Nanobody substitutions against a Prevotella YbjN domain

The target is a YbjN domain-containing protein from Prevotella, and the sequence used may be just one domain of it. Its binding site consists mostly of strands and loops, where acidic side chains lie beside hydrophobic ones.

Target sequence: MTNVDLMKEFLSSQGFKYEQDEDNDIFFKYQMRNFIFMGSDNDETFLRLVMPGVFDVTEDNRAGVLEATNAVSVSMKVVKATIVNDNVWLSAELLIDSTPVFDDIIPRVLDILLAAQQEFYKQIN

The binder is a 125-residue nanobody, which starts as: QVQLVETGGGLVQTGGSLRLSCKASGRTFRLKAMGWFRQAPGKERDFVAKISVSDGTTTYADSVKGRFTISRDNASNMVYLLMNNLKPEDTAVYYCAASDISRSGLRRPLLYGYWGQGTQVTVSS

Backbone model:
């Protein structure tokens, strides 16, 4: 089974609605927030789970946003905070073994990303 | 930091044609894709077409394939949607959109960070 297959099985088993695109990315909501499982990476040795677009970046706030994204990346394990599409994206990127247990991994990663969003909001004021 | 402005909407009879235009201005050097979405009353925003900035590769929704053509002016930040053989079901507000993401799919509004105000297209029977 591929990581995309395991992710779809996890989401179905938890009763989550999801949509898969032609690049094998999986789009779903968790606690009313958007997540993307990046199947398009096509690398079975790691997984990447993303919260897209958590904060708008403007010319006036860009310097403060960069400081806040750096603070999140320094203080949180696993998480990258970056600017994409003039918005802050939070990404969790994990190397995994050949028999990953998604029932253990995915809930933890979702919680880490939600905590990172809260930390970002704290840093940006 | 990226502004998108659509023009060219209007009222047209079934079987007619329109050309929509979208000008991108501001910090456009990071844009990897530009495209069009549409939203009919009471419906979700649906993908219409996109064009890759780097190589001009185009993608179309099945419902418009063969009737609509997306193109980009290499010397400008202009993208166009030529709509031929228009049908009443093409009636919608058409939105220009752009993204810093380079991918073959890119059909989801969630993957686009920059949006125009929209231009109304109405196709009468």
């Amino acid at each position: 089974m591929t990581n995309v297959d395991l992710m779809k099985e996890f989401l179905s088993s938890q009763g989550f609605k999801y949509e898969q695109d032609e690049d094998n990315d999986i789009f779903f909501k968790y606690q009313m927030r958007n997540f993307i499982f990046m199947g398009s990476d096509n690398d079975e040795t790691f997984l990447r789970l993303v919260m897209p677009g958590v904060f708008d970046v403007t010319e006036d706030n860009r310097a403060g946003v960069l400081e806040a994204t750096n603070a999140v990346s320094v203080s949180m394990k696993v998480v990258k905070a970056t600017i994409v599409n003039d918005n802050v994206w939070l990404s969790a990127e994990l190397l995994i073994d050949s028999t990953p247990v998604f029932d253990d991994i995915i809930p933890r990663v979702l919680d880490i990303l939600l905590a990172a969003q809260q930390e970002f909001y704290k840093q940006i004021n | 930091q990226v502004q998108l402005v659509e023009t060219g909407g209007g009222l047209v009879q079934t079987g007619g044609s329109l050309r929509l235009s979208c000008k991108a201005s501001g910090r456009t050097f990071r844009l990897k894709a530009m495209g069009w979405f549409r939203q009919a009353p009471g419906k979700e925003r649906d993908f219409v077409a996109k064009i890759s900035v780097s190589d001009g590769t185009t993608t179309y929704a099945d419902s418009v394939k063969g009737r609509f053509t997306i193109s980009r002016d290499n010397a400008s930040n202009m993208v166009y949607l030529l709509m031929n053989n228009l049908k009443p079901e093409d009636t919608a507000v058409y939105y220009c959109a752009a993204s810093d993401i380079s991918r073959s799919g890119l059909r989801r509004p969630l993957l686009y960070g920059y949006w125009g105000q929209g231009t109304q297209v109405t196709v009468s029977s």

Numbering is sequential along each chain and follows no antibody scheme. Every structure and binding effect described here is computed, and none is measured.

The starting design reaches the target mainly through its CDR3 loop. Each variant is compared with the parent, the best design so far. Substitutions are always in the binder, and in CDR3 unless noted.

1. I101G with Y114E is predicted to impair binding severely. In the parent, I101 rests against the target's V84 and W89, while Y114 lies along target N85 and D86. Glycine removes a hydrophobic side chain, and glutamate brings negative charge toward an aspartate. Either could be costly, but the variant cannot be placed reliably on the target. The starting design remains the parent.

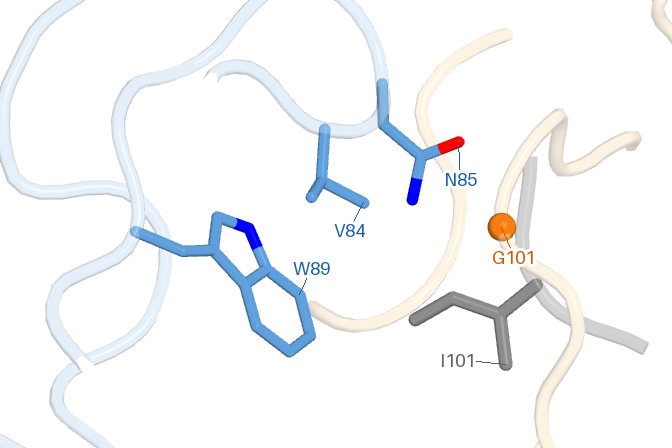
I101G near target V84, N85 and W89, with the old side chain gray, the new one orange and target residues blue, as in all close-ups. Dashes in these pictures mark polar contacts in a single prediction; the text counts only contacts that most of the models share.

2. With L110E and Y114K, predicted affinity increases. E110 keeps the leucine's contacts with target F27, N34 and P52 but lets go of I36. K114 gives up the tyrosine's hydrogen bond to the backbone of target D86, yet stays against that residue, where a positive charge is plausible. These contacts do not clearly explain the gain. Both substitutions are carried forward.

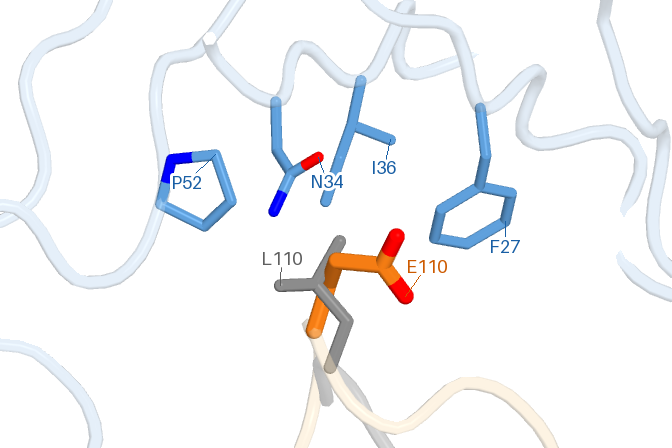
L110E beside target F27, N34, I36 and P52.

3. The combination of S99M, S104T and R107S ranks far lower. The parent's S99 and S104 hydrogen-bond to target N85 and D23, respectively, and R107 forms a salt bridge with target E22. Changing all three puts these polar links at risk, although without a trustworthy model of the complex the loss cannot be traced. None is kept.

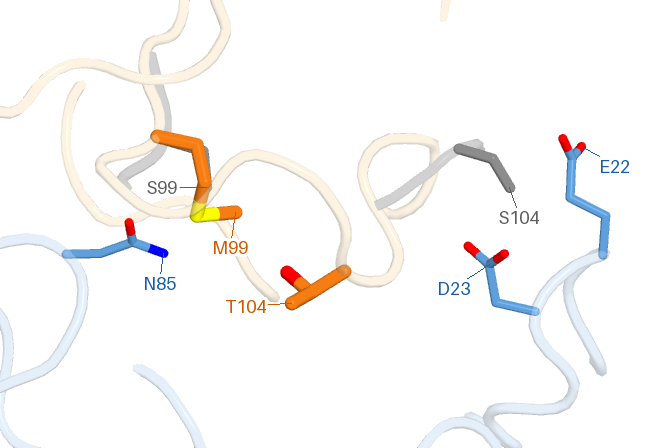
S104T and S99M with target E22, D23 and N85, the variant overlaid on the parent's pose.

4. Together, S104K, R108F and L111F are predicted to stabilize the complex. F108 gives up the arginine's salt bridge with target E19 but spreads across the target's E19, Q20, D21, D25, I26, F27 and I36. F111 shifts from the leucine's partner, target F27, to D25, I36, M38 and W89, keeping its backbone hydrogen bond to N85. K104 touches target E22 and bonds to D23 through its own backbone. Broader aromatic packing and a lysine near acids both make chemical sense, though their shares are unknown. This becomes the parent.

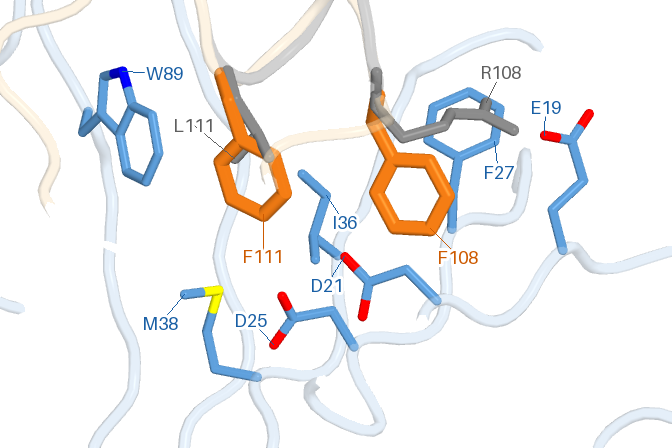
R108F and L111F among target E19, D21, D25, F27, I36, M38 and W89.

5. A variant carrying F111R and G113Y is predicted to bind much more weakly. Arginine puts a charge where F111 meets the target's hydrophobic I36, M38 and W89. Tyrosine adds bulk where G113 only grazes target N85 and N87. Either might disrupt the fit, but the new binding geometry is too uncertain to tell, and both are dropped.

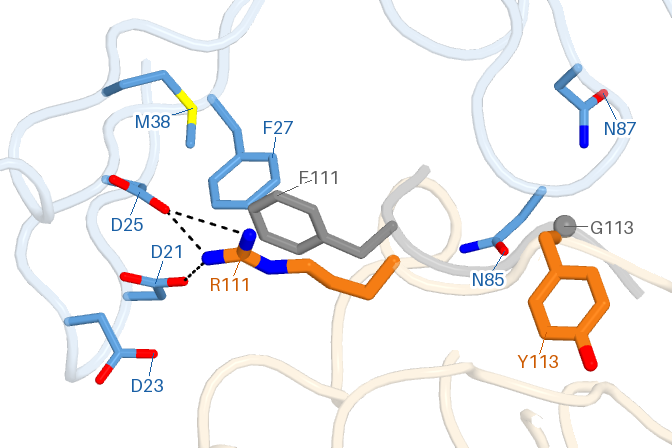
F111R and G113Y with target D21, D23, D25, F27, M38, N85 and N87.

6. R27V, in CDR1, leaves predicted affinity essentially unchanged. The arginine's salt bridge with target E59 disappears, and valine finds no lasting partner. That bridge therefore seems to contribute little, as is common for charge pairs exposed to water. The parent keeps R27.

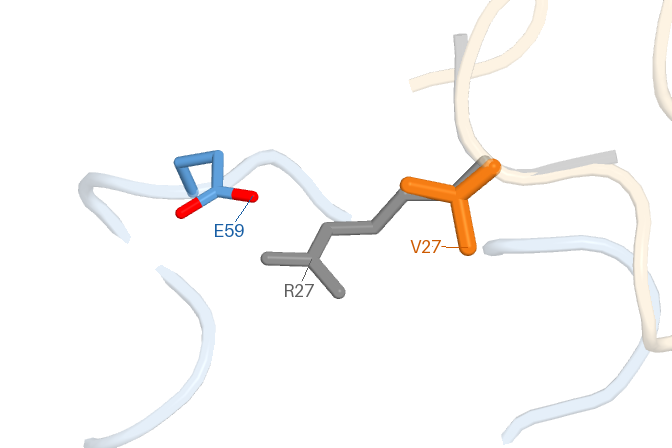
R27V and target E59.

7. Pairing E110Y with G113S is predicted to destabilize the complex. Y110 keeps contact with target F27 and P52 and adds I36, but touches N34 without the glutamate's hydrogen bond. S113 gains a hydrogen bond to target N85. Elsewhere, the binder's R103, R107 and F108 lose some packing, so the local gains may come at the expense of the rest of the loop. Neither substitution is retained.

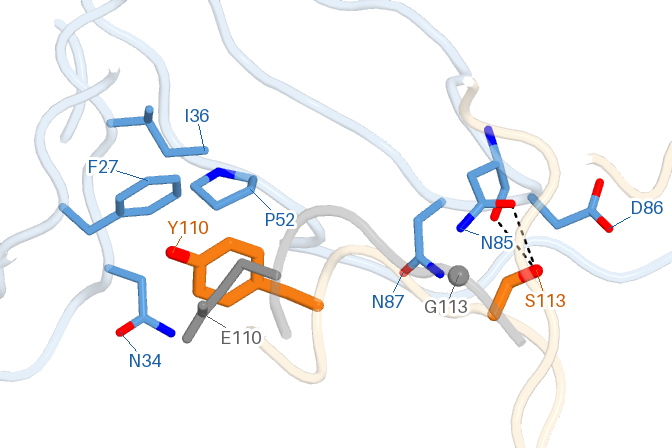
E110Y and G113S near target F27, N34, I36, P52, N85, D86 and N87.

8. K114Y, which restores the starting residue, is predicted to improve binding. The lysine's salt bridge with target D86 gives way to a hydrogen bond, and the ring lies against both N85 and D86. In this background, that wider contact appears to be worth more than the lysine's charge. The result also hints that L110E drove the gain in variant 2, although the loop has changed since then. Y114 joins the parent.

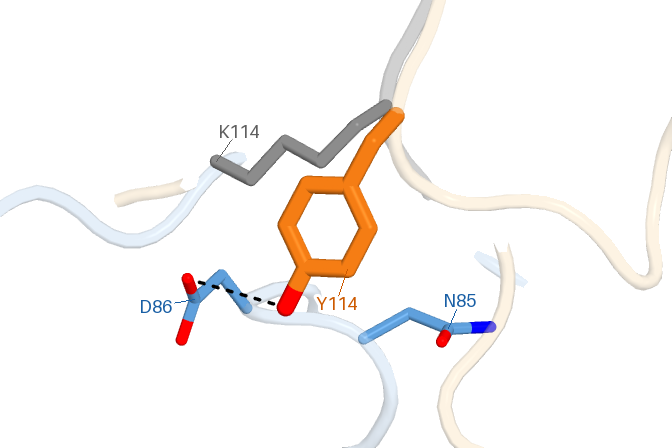
K114Y next to target N85 and D86.

9. Predicted affinity decreases sharply with R30T, in CDR1, plus F108L. Neither arginine nor threonine at position 30 holds a persistent target contact. L108 touches only target F27, abandoning the rest of the surface the phenylalanine covered, and the binder's Y114 loses its hydrogen bond to target D86. Lost aromatic coverage is a plausible cause, but F108L is not tested alone. The parent is unchanged.

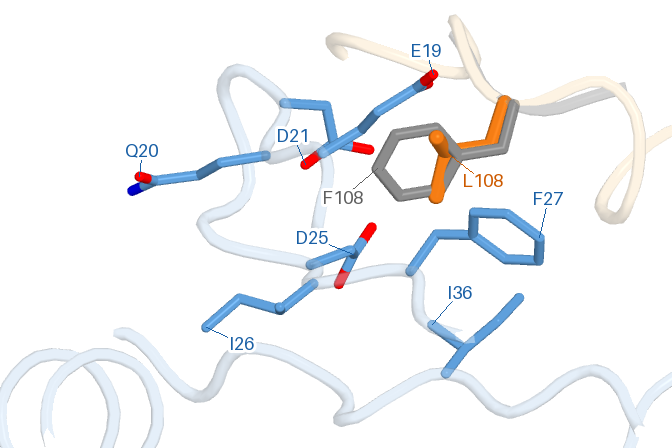
F108L with target E19, Q20, D21, D25, I26, F27 and I36.

10. The variant with S99L and Y114R is predicted to bind more tightly. L99 gives up the serine's hydrogen bond and only brushes target N85. R114 forms salt bridges with target D56 and D86 and a hydrogen bond to the backbone of V57. Arginine's broad guanidinium group may link these two target loops in a way that lysine and tyrosine do not. The backbones of binder framework residues V2 and D62 also gain hydrogen bonds, to target D86 and E22 respectively. Both substitutions go forward, with their separate effects unresolved.

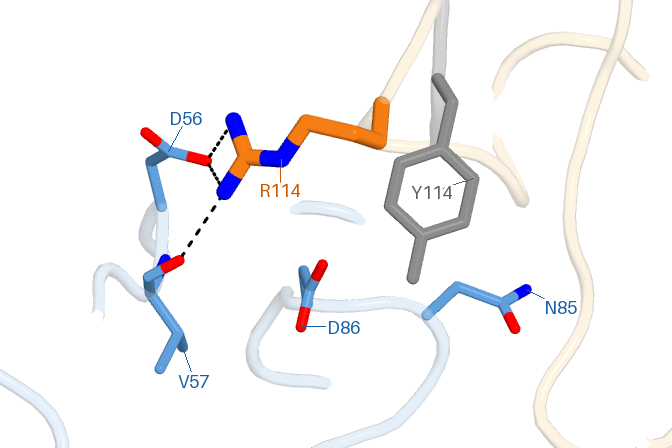
Y114R among target D56, V57, N85 and D86.

11. G105R with R114Y ranks much lower. G105 hydrogen-bonds through its backbone to target D23, whereas R105 merely leans against that residue and forms no salt bridge. Y114 returns to target N85 and D86, losing the links to D56 and V57. Either change could account for the drop, and the parent stays.

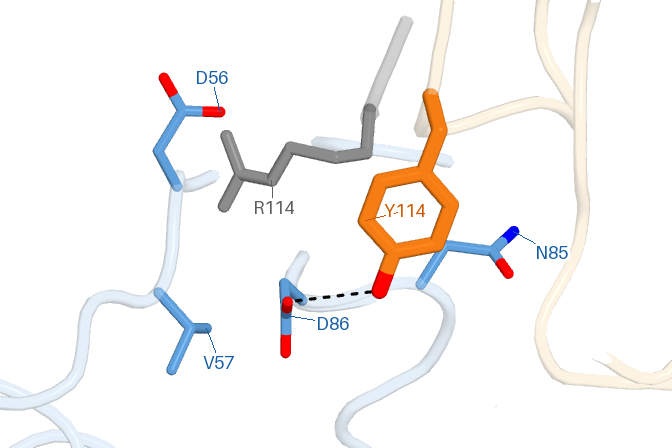
R114Y beside target D56, V57, N85 and D86.

12. Combining L99N with R114Y is predicted to impair binding strongly. Like leucine, N99 hardly reaches target N85. Y114 again bonds to target D86 but misses D56 and V57, and the binder's V2 and D62 lose their hydrogen bonds. The shared reversion in this variant and the previous one suggests that R114 matters, though each carries a second change. The parent keeps L99 and R114.

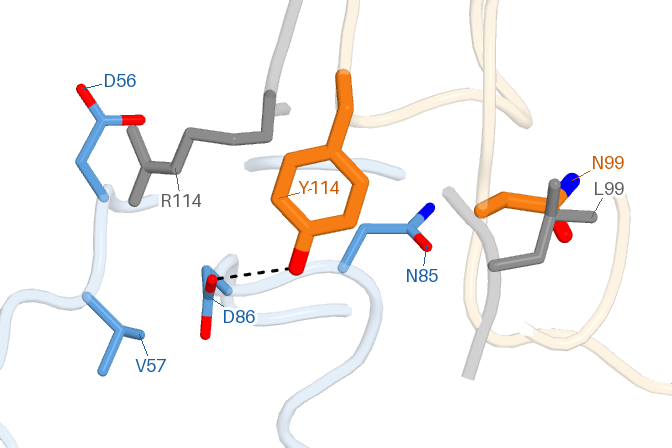
R114Y and L99N with target D56, V57, N85 and D86.

13. F111M makes little difference to predicted binding. Methionine reaches the same target residues, I36, M38 and W89, and preserves the backbone hydrogen bond to N85. This patch seems to need a sizeable hydrophobic side chain, which does not have to be aromatic. F111 stays in the parent.

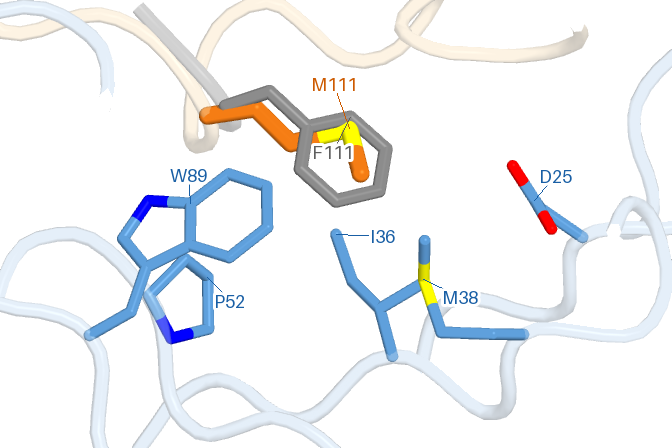
F111M amid target D25, I36, M38, P52 and W89.

14. D100Y and F111P together are predicted to destabilize the complex greatly. The nanobody adopts a different pose, in which neither new residue keeps hold of the target. In the parent, both D100 and F111 hydrogen-bond to target N85, and F111 covers the hydrophobic patch. Proline lacks a backbone NH and restricts loop shape, while tyrosine is much bulkier than aspartate, so either might dislodge CDR3. Both are discarded.

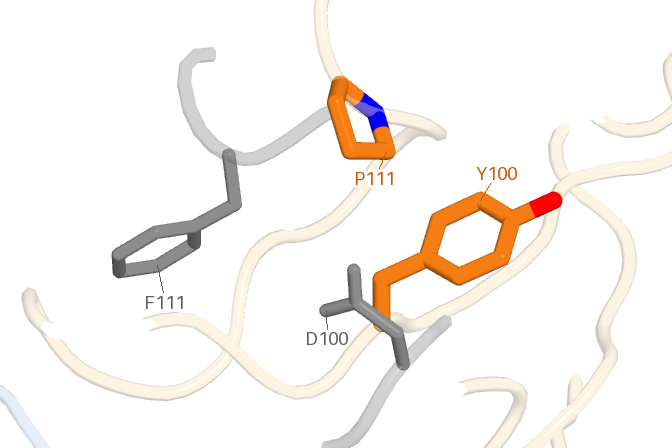
F111P and D100Y, with the parent overlaid on the variant's pose and no target residue near enough to draw.

15. With L99D and R107K, predicted affinity decreases steeply. The parent's R107 lies along target D21, E22 and D23, forming salt bridges with the last two. Lysine keeps the charge but offers fewer hydrogen-bond donors, and D99 adds negative charge near an acidic target. No dependable pose emerges, so both explanations remain conjecture. The parent stands.

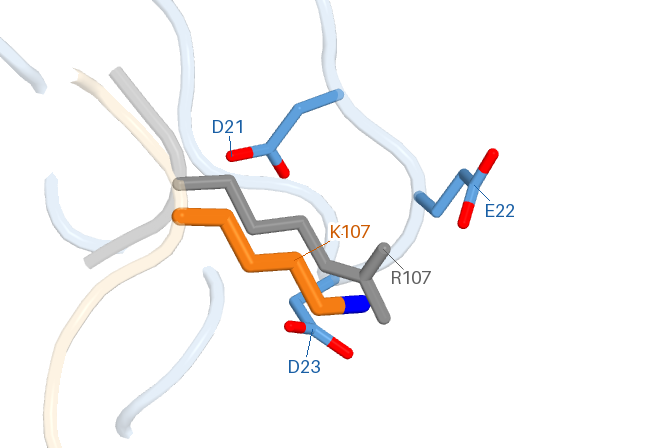
R107K with target D21, E22 and D23, the variant overlaid on the parent's pose.

The best design overall is variant 10, which carries S99L, S104K, R108F, L110E, L111F and Y114R relative to the start. It is predicted to bind far more tightly than the starting design, and its interface is modelled with confidence.

Final sequence: QVQLVETGGGLVQTGGSLRLSCKASGRTFRLKAMGWFRQAPGKERDFVAKISVSDGTTTYADSVKGRFTISRDNASNMVYLLMNNLKPEDTAVYYCAALDISRKGLRFPEFYGRWGQGTQVTVSS

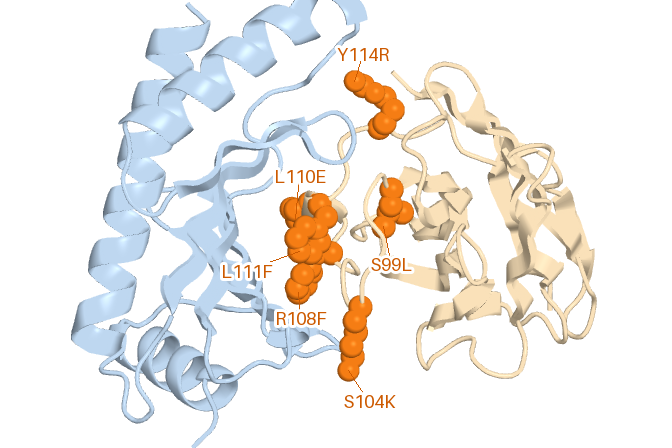
The whole final complex, with the target pale blue, the binder pale orange and side chains that differ from the start as orange spheres.

For this target, the predictions favor a CDR3 with a hydrophobic center flanked by basic side chains. At the center, they favor a broad aromatic at binder position 108, covering target F27, I36 and the neighboring strand, and phenylalanine or methionine at 111, against target I36, M38 and W89. Binder I101 adds contact with target V84 and W89, and glutamate appears acceptable at 110.

On the flanks, the favored design pairs R114 with target D56 and D86, R107 with target E22 and D23, and R103 with target D41, while K104 sits against target D23. Binder D100 and the backbones of F111 and G105 supply hydrogen bonds to target N85 and D23. The CDR1 salt bridge to target E59 appears dispensable.

The predictions argue against shrinking positions 101 or 108, putting charge or proline at 111, enlarging G105 or G113, and replacing D100, R107 or R114. Those warnings all come from combined substitutions, so each is provisional for any single position.